Fitting a minibinder to a bacterial glyoxalase

How can a small helical protein hold on to a surface that is part sheet and part loop? At this site on a bacterial glyoxalase, methionines and other nonpolar side chains lie among polar groups and exposed backbone. Covering nonpolar surface generally favors association, while taking water away from a polar group has a cost, and our 78-residue minibinder has to balance the two.

The target sequence is MTRASLYLNFAGSSEEALTFYRSVLGGEFLGIMRFRDMPGAPEMSAADAEKVMHMTLPVGDNLMLHASDTLESRGQKLAVGNNFSIMLEPESKAEADRLFSQLSAGGVVEMPMQDMFWGDYYGAFTDRFGVQWMINFANPHSA

The starting binder is SKKEKERKRKKRKKRVFKIMEKLVELFKAGKISAEEAIRRFKEGLKKEFAGLTEEEDLKLAEFFGDHFAIYIIWLENQ

Backbone model:
Amino acid sequence: MTRASLYLNFAGSSEEALTFYRSVLGGEFLGIMRFRDMPGAPEMSAADAEKVMHMTLPVGDNLMLHASDTLESRGQKLAVGNNFSIMLEPESKAEADRLFSQLSAGGVVEMPMQDMFWGDYYGAFTDRFGVQWMINFANPHSA
Amino acid sequence: SKKEKERKRKKRKKRVFKIMEKLVELFKAGKISAEEAIRRFKEGLKKEFAGLTEEEDLKLAEFFGDHFAIYIIWLENQ
């Protein structure tokens, strides 16, 4: 079975971002590998050596969040896009409100949580790390 | 037991890192390609995780495989 996961890139804030996501979504890191942990890594600044080469946070049973830091000093340039979002589909309005409130803190709300004309309870925002999210709860008695 | 499983996982991690270290050494010495290093690492993972079916072990094997592939490609581009 083909599976999908999310691989996020940050310019040095991978650990901070995924630690934040863990505090909201739960889970435990499978691992965090820094450039200094890797055998045979080339010489680099202490700051770059501490950055994340690869890390993974499993969320629930069916989502993996991976991340790595770009090393701009070594020619990797990060471009943050606005053409995709991560959608979360909680099982209740209360959980939707919690997720929205916690993940959007310090970010930019694009659409506050509200009942939509088609029956769903929906909101959208960009978080403080530049990642875009949608929260959608399908009301069981709507439509 | 849970403690025995964790001890076995820790020892397996050490063996996996030794395999990784050896393959990086060969790659940096120009003795094998990045593709060959990745292939050999996958074979080593298959042996180290042979017969294991627990979700934790399967996730760990996947993490190591992804981790090594990403790292060796990054090294190739340095």

Every structure and binding effect here is inferred by computation, and none has been observed in an experiment.

In the starting model, the binder's third helix lays K59, F63, H67 and I70 against the target's strands, while its Y71 and W74 reach the target loop running from M38 to P42. The binder's first helix also meets that loop. Mutations always refer to the binder, and each trial is made on and compared with the best design so far, which we call the reference.

We begin with L75→D, late in the third helix, where the leucine only grazes target G40 and P42. Does this variant lose or gain affinity? It is predicted to lose a great deal, and no bound arrangement can be modelled reliably. Such faint contacts do not explain the loss, although aspartate is a poor helix former and its charge may be unwelcome beside the loop.

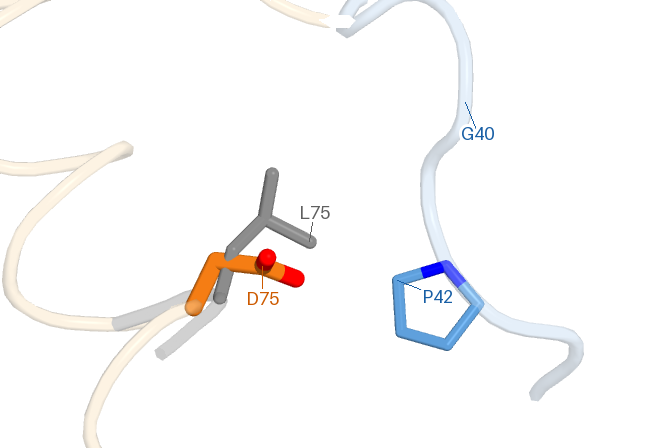
L75→D beside target G40 and P42, with the old side chain gray, the new one orange and target residues blue. Each close-up shows one of several predicted models, with close polar atoms joined by dashes; the text goes by what most predictions agree on, which may be fewer bonds.

Now take M20→W + F63→Y. In the first helix, M20 rests on target P39, and in the third, F63 covers target L30, G31, M33, H54, M55 and T56. Does the pair improve or worsen binding? It worsens predicted binding severely, leaving no trustworthy placement of the binder. Tryptophan may be too bulky, or the tyrosine hydroxyl costly to bury, but we cannot separate the two.

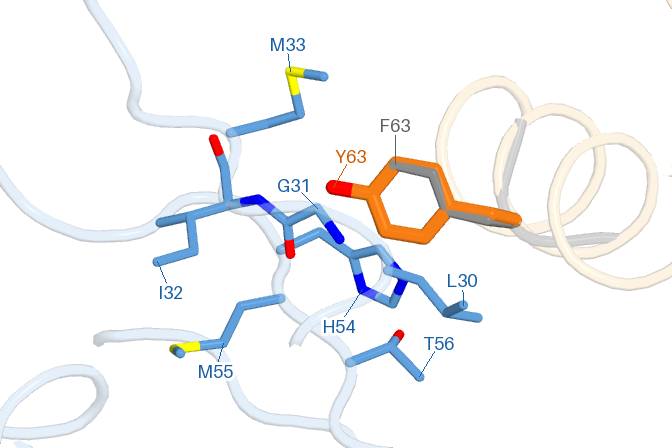
F63→Y, overlaid on the reference pose, with target L30, G31, M33, H54, M55 and T56.

The mutation I70→N puts an amide where isoleucine touches Y7 and H54 on the target's strands. Is it worth synthesizing if we want tighter binding? Probably not, since computed binding looks unchanged. Asparagine forms hydrogen bonds to both residues and still lies against target Y7, which may repay the loss of nonpolar contact.

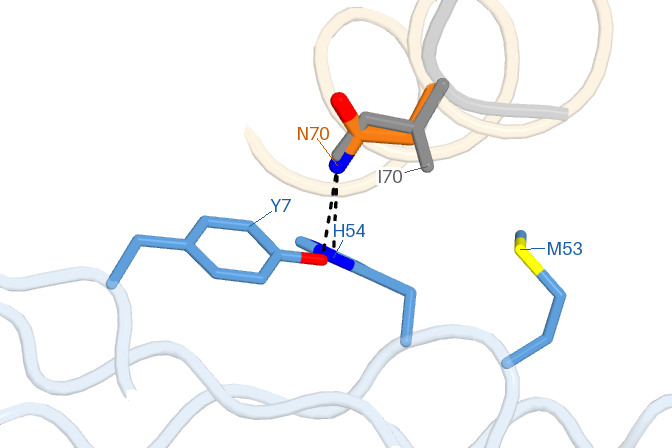
I70→N with target Y7, M53 and H54.

With K59→D we reverse a charge early in the third helix, where lysine leans on target L30 and M64. Is that harmful or helpful? Neither, according to the prediction. Aspartate touches the same two residues, although binder Y71 loses its packing against target P39. The sign of the charge seems to matter little here, and the starting design remains the reference.

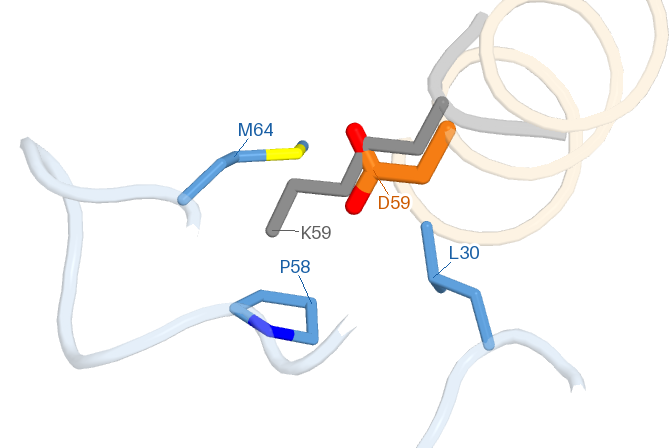
K59→D with target L30, P58 and M64.

A turn along the helix, E62→M replaces a glutamate that forms a salt bridge with target R3. Suppose I claim that this makes a better binder. Do you agree? The prediction does, and the variant becomes the reference. Methionine settles against target M64, while binder F17 loses contact with target M33. An exposed salt bridge often earns little because water competes for both charges, so a nonpolar contact may be the better trade.

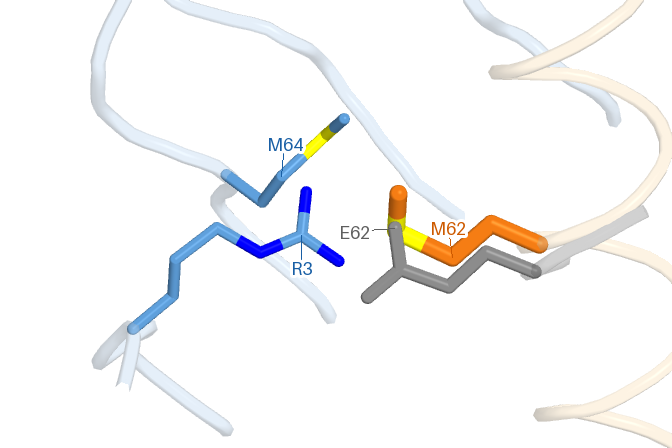
E62→M with target R3 and M64.

Consider M62→Q + W74→L. The methionine touches target M64, and the tryptophan, late in the third helix, lies against target F35 and P42. Is this an improvement? No, it is a large predicted regression, without a dependable bound structure. Leucine may be too small to replace the indole ring, but the glutamine could share the blame.

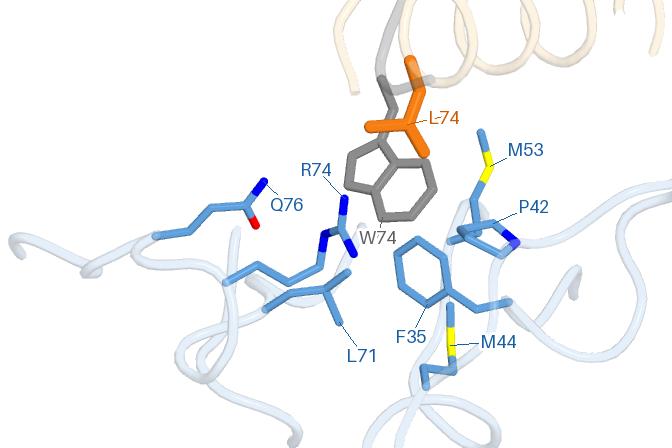
W74→L amid target F35, P42, M53 and R74.

In the first helix, F17→K replaces a ring that now touches target D37 and P39. Would you expect affinity to rise or fall? The model shows neither gain nor loss. Lysine finds no lasting partner, even with the target's aspartate nearby, which suggests that the ring's contacts contribute little.

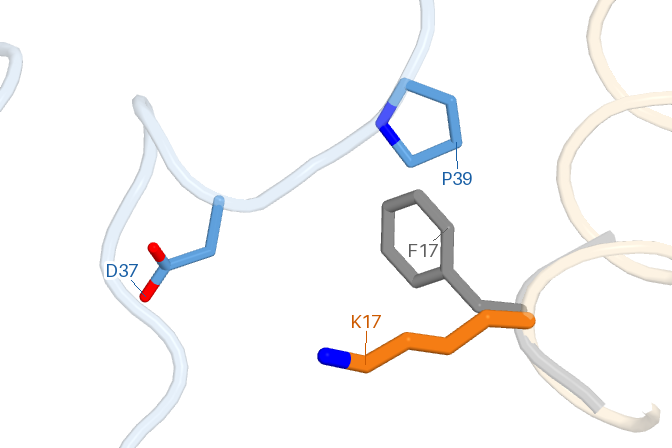
F17→K near target D37 and P39.

The trial I70→E brings a charge to the position that meets target Y7 and H54. Can you tell whether binding improves or worsens? It is predicted to worsen. Glutamate keeps only the contact with Y7. Binder H67 also loses target M53, and binder F17 shifts from target P39 to M33. A plausible cause is a carboxylate partly removed from water with no hydrogen bond in return.

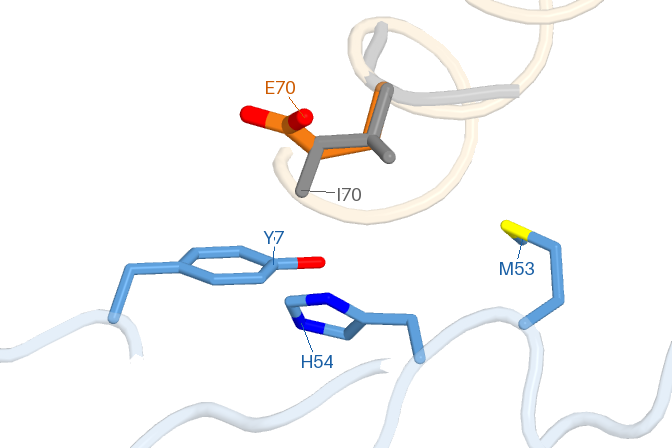
I70→E with target Y7, M53 and H54.

Both mutations in E56→K + Y71→W lie in the third helix. E56 has no stable contact with the target, whereas Y71 touches target M38, P39 and M53 and forms hydrogen bonds to the backbone of P39 and A41. Would you make this variant for tighter binding? It is likely worth making, as predicted binding improves, and both mutations enter the reference.

Tryptophan keeps the tyrosine's packing partners and its bond to target P39, gives up the bond to A41, and adds packing against F35 and A41. Among other shifts, binder H67 gains a hydrogen bond to target H54. K56 still has no steady partner, so the broader ring is a tempting explanation, but this trial does not isolate it.

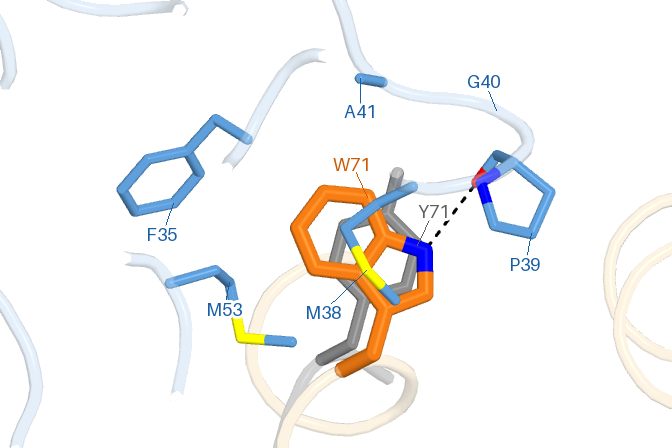
Y71→W with target F35, M38, P39, A41 and M53.

Next, W71→I puts a branched aliphatic group in place of the ring that spans target F35, M38, P39, A41 and M53. Does it help or harm? It does great harm in the model. Isoleucine loses F35, A41 and the backbone hydrogen bond to P39, and binder H67 loses its bond to target H54. Being nonpolar is apparently not enough here.

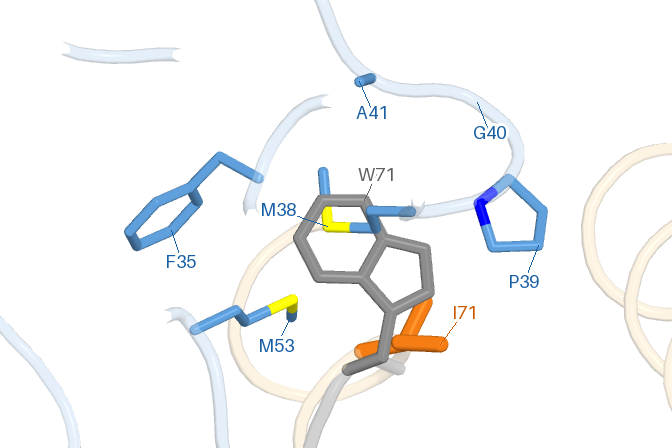
W71→I with target F35, M38, P39, A41 and M53.

With W71→A, a methyl group replaces that same ring between the target's loop and M53. If someone says this beats the reference, do you agree? You should disagree, because computed binding is far weaker. Alanine reaches only target M38 and M53. Binder W74 picks up contacts with those two as well, but seemingly cannot make up for the missing ring.

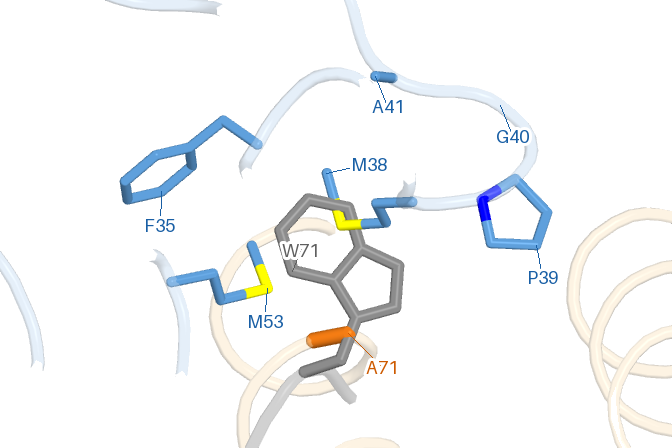
W71→A with target F35, M38, P39, A41 and M53.

The mutation W71→M offers a long, flexible chain to the tryptophan's partners, target F35, M38, P39, A41 and M53. Does it represent an improvement? No, a predicted regression, though milder than with isoleucine or alanine. Methionine touches M38, P39 and M53 without the backbone hydrogen bond. Flexibility may let it fill part of the space, but the reference keeps W71.

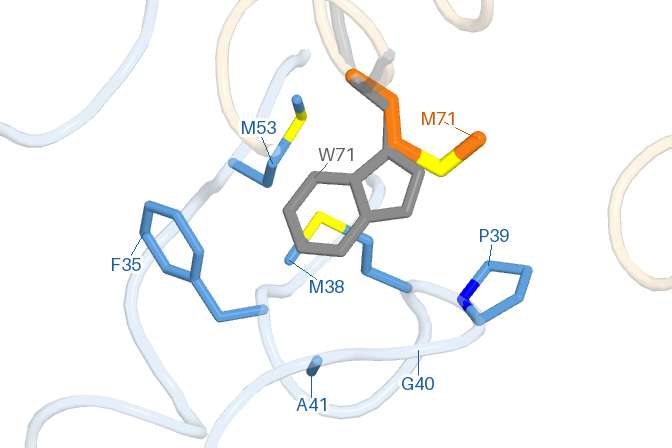
W71→M with target F35, M38, P39, A41 and M53.

In I70→V we trim one carbon from the side chain resting on target Y7 and H54. Is affinity lost or gained? Neither, as computed. Valine keeps Y7 and lets go of H54, so that second contact seems dispensable when the side chain stays nonpolar.

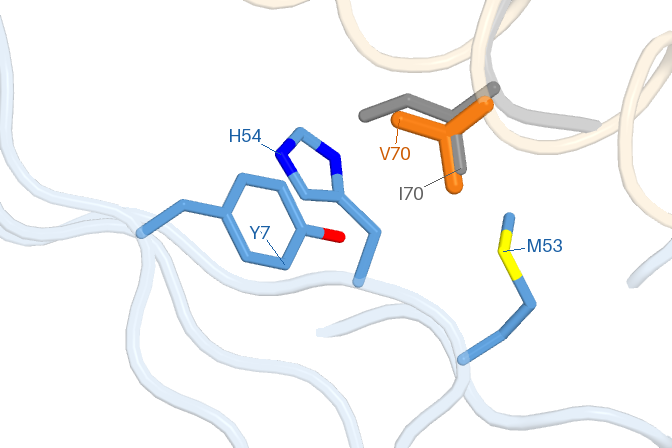
I70→V with target Y7, M53 and H54.

Here is I70→N again, now in a binder carrying K56, M62 and W71, with isoleucine still against target Y7 and H54. Can you say whether the amide improves or worsens binding in this setting? This time binding is predicted to worsen. Asparagine bonds only to Y7, and binder H67 loses target M53. Perhaps the amide pays its way only when it engages both Y7 and H54, and whether it can depends on the surrounding design.

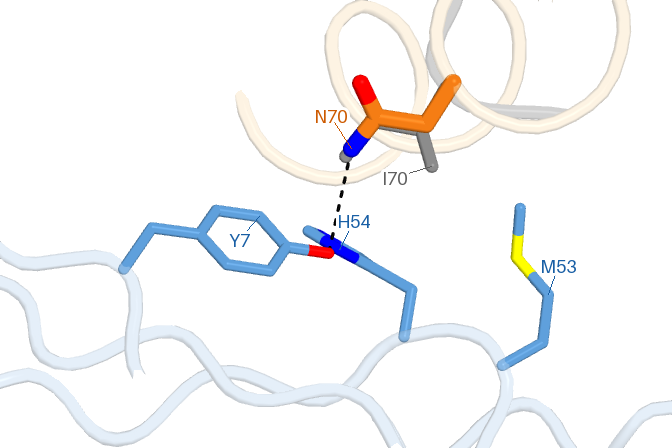
I70→N beside target Y7, M53 and H54.

The trial M62→Q + W74→Q introduces two amides. In the current reference, binder M62 touches target R3, and binder W74 touches target F35, P42 and R74. Is this one worth synthesizing? No, it is expected to bind far worse, and the model cannot place it with confidence. Loss of the ring is again a suspect, but both trials at position 74 include M62→Q, so the cause stays unresolved.

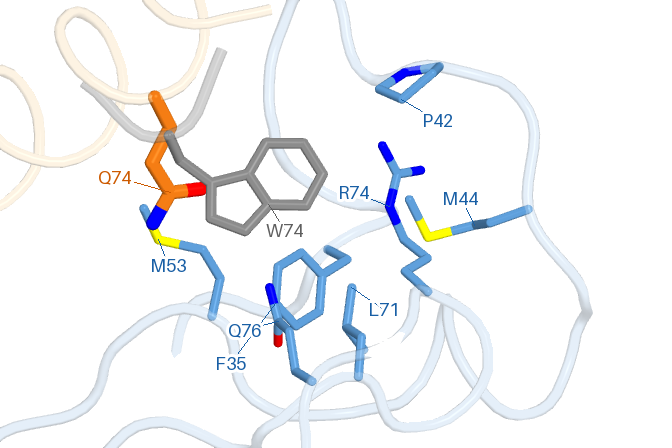
W74→Q amid target F35, P42, M53 and R74.

In the middle of the interface, H67→S shrinks a residue that touches target M33, M38, M53 and H54 and forms a hydrogen bond to H54. Is that harmful or helpful? Very helpful, by the prediction, and this variant becomes the reference. Serine keeps the hydrogen bond and the M33 contact. Around it, binder F63 gains target M55, binder F64 gains target M33, and binder I70 gains target M53. The smaller residue may let the helix sit closer while still satisfying the target's histidine.

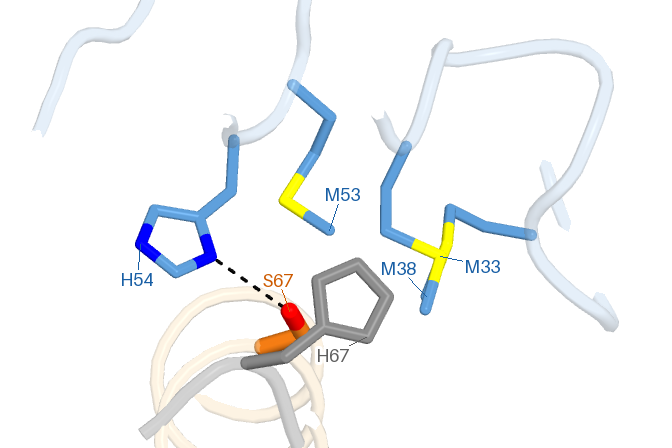
H67→S with target M33, M38, M53 and H54.

The mutation I70→L moves a branch in the side chain that now meets target Y7, M53 and H54. I claim it binds better than the reference. Do you accept that? You should not, since predicted binding is about equal. Leucine retains Y7 and H54 and loses M53, suggesting some freedom of shape here. Isoleucine stays.

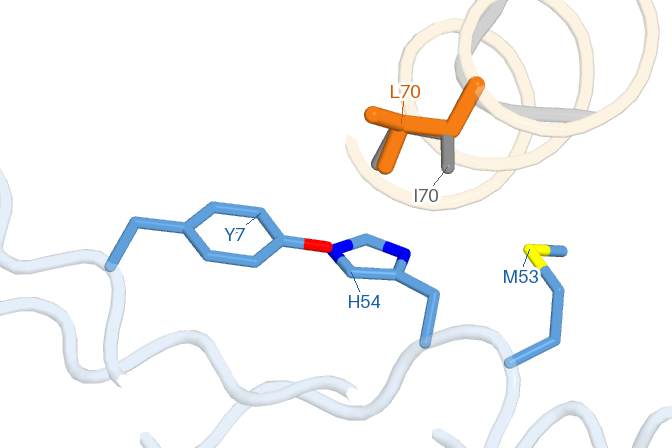
I70→L with target Y7, M53 and H54.

With S67→Y + W71→V, aromatic bulk moves one turn along the helix. Serine touches target M33 and bonds to H54, while tryptophan touches target F35, M38, A41 and M53 and bonds to the backbone of P39. Is this an improvement? No, modelled binding is weaker. Tyrosine reaches target M33, P39 and H54, and valine reaches M38, P39 and M53, but both hydrogen bonds disappear, as does the contact of binder F64 with target M33. Those losses may outweigh the new packing, though neither mutation can be blamed alone.

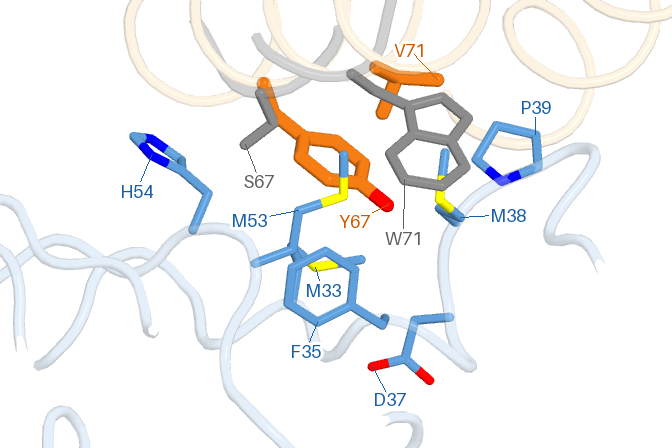
S67→Y + W71→V with target M33, F35, M38, P39, M53 and H54.

The best design overall therefore carries E56→K + E62→M + H67→S + Y71→W. It is predicted to bind far better than the starting design, and its interface is modelled with confidence.

Its sequence is SKKEKERKRKKRKKRVFKIMEKLVELFKAGKISAEEAIRRFKEGLKKEFAGLTEEKDLKLAMFFGDSFAIWIIWLENQ

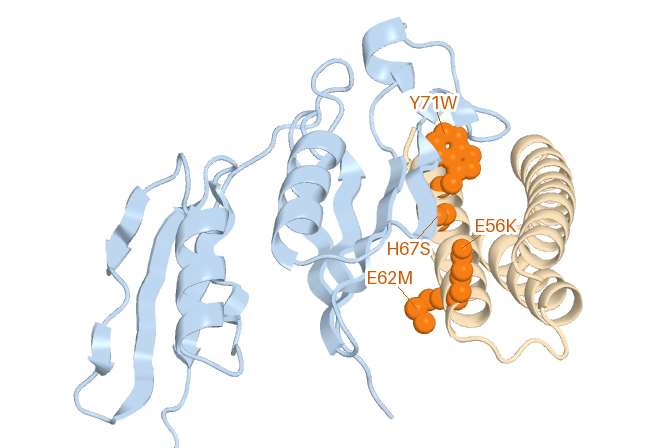
The whole final complex, with the target pale blue, the binder pale orange and side chains that differ from the start shown as orange spheres.

So what does this target want from a binder? The predictions favor a helix carrying large nonpolar side chains around a small polar one. At binder position 71 they favor tryptophan, which spans target F35, M38, A41 and M53 and bonds to the loop backbone. At 67 they favor serine, which bonds to target H54 and appears to leave its neighbors room to pack. Binder F63 on the strands and W74 against target F35 and P42 look worth keeping, although neither is tested alone. Position 70 accepts isoleucine, valine or leucine, methionine is preferred to glutamate at 62, and positions 17 and 59 tolerate the charged replacements tried.

The predictions argue against smaller, nonaromatic residues at 71, glutamate at 70 and aspartate at 75. Asparagine at 70 is at best neutral, so a polar side chain near the center of this interface should be judged by the hydrogen bonds it can make in the design at hand.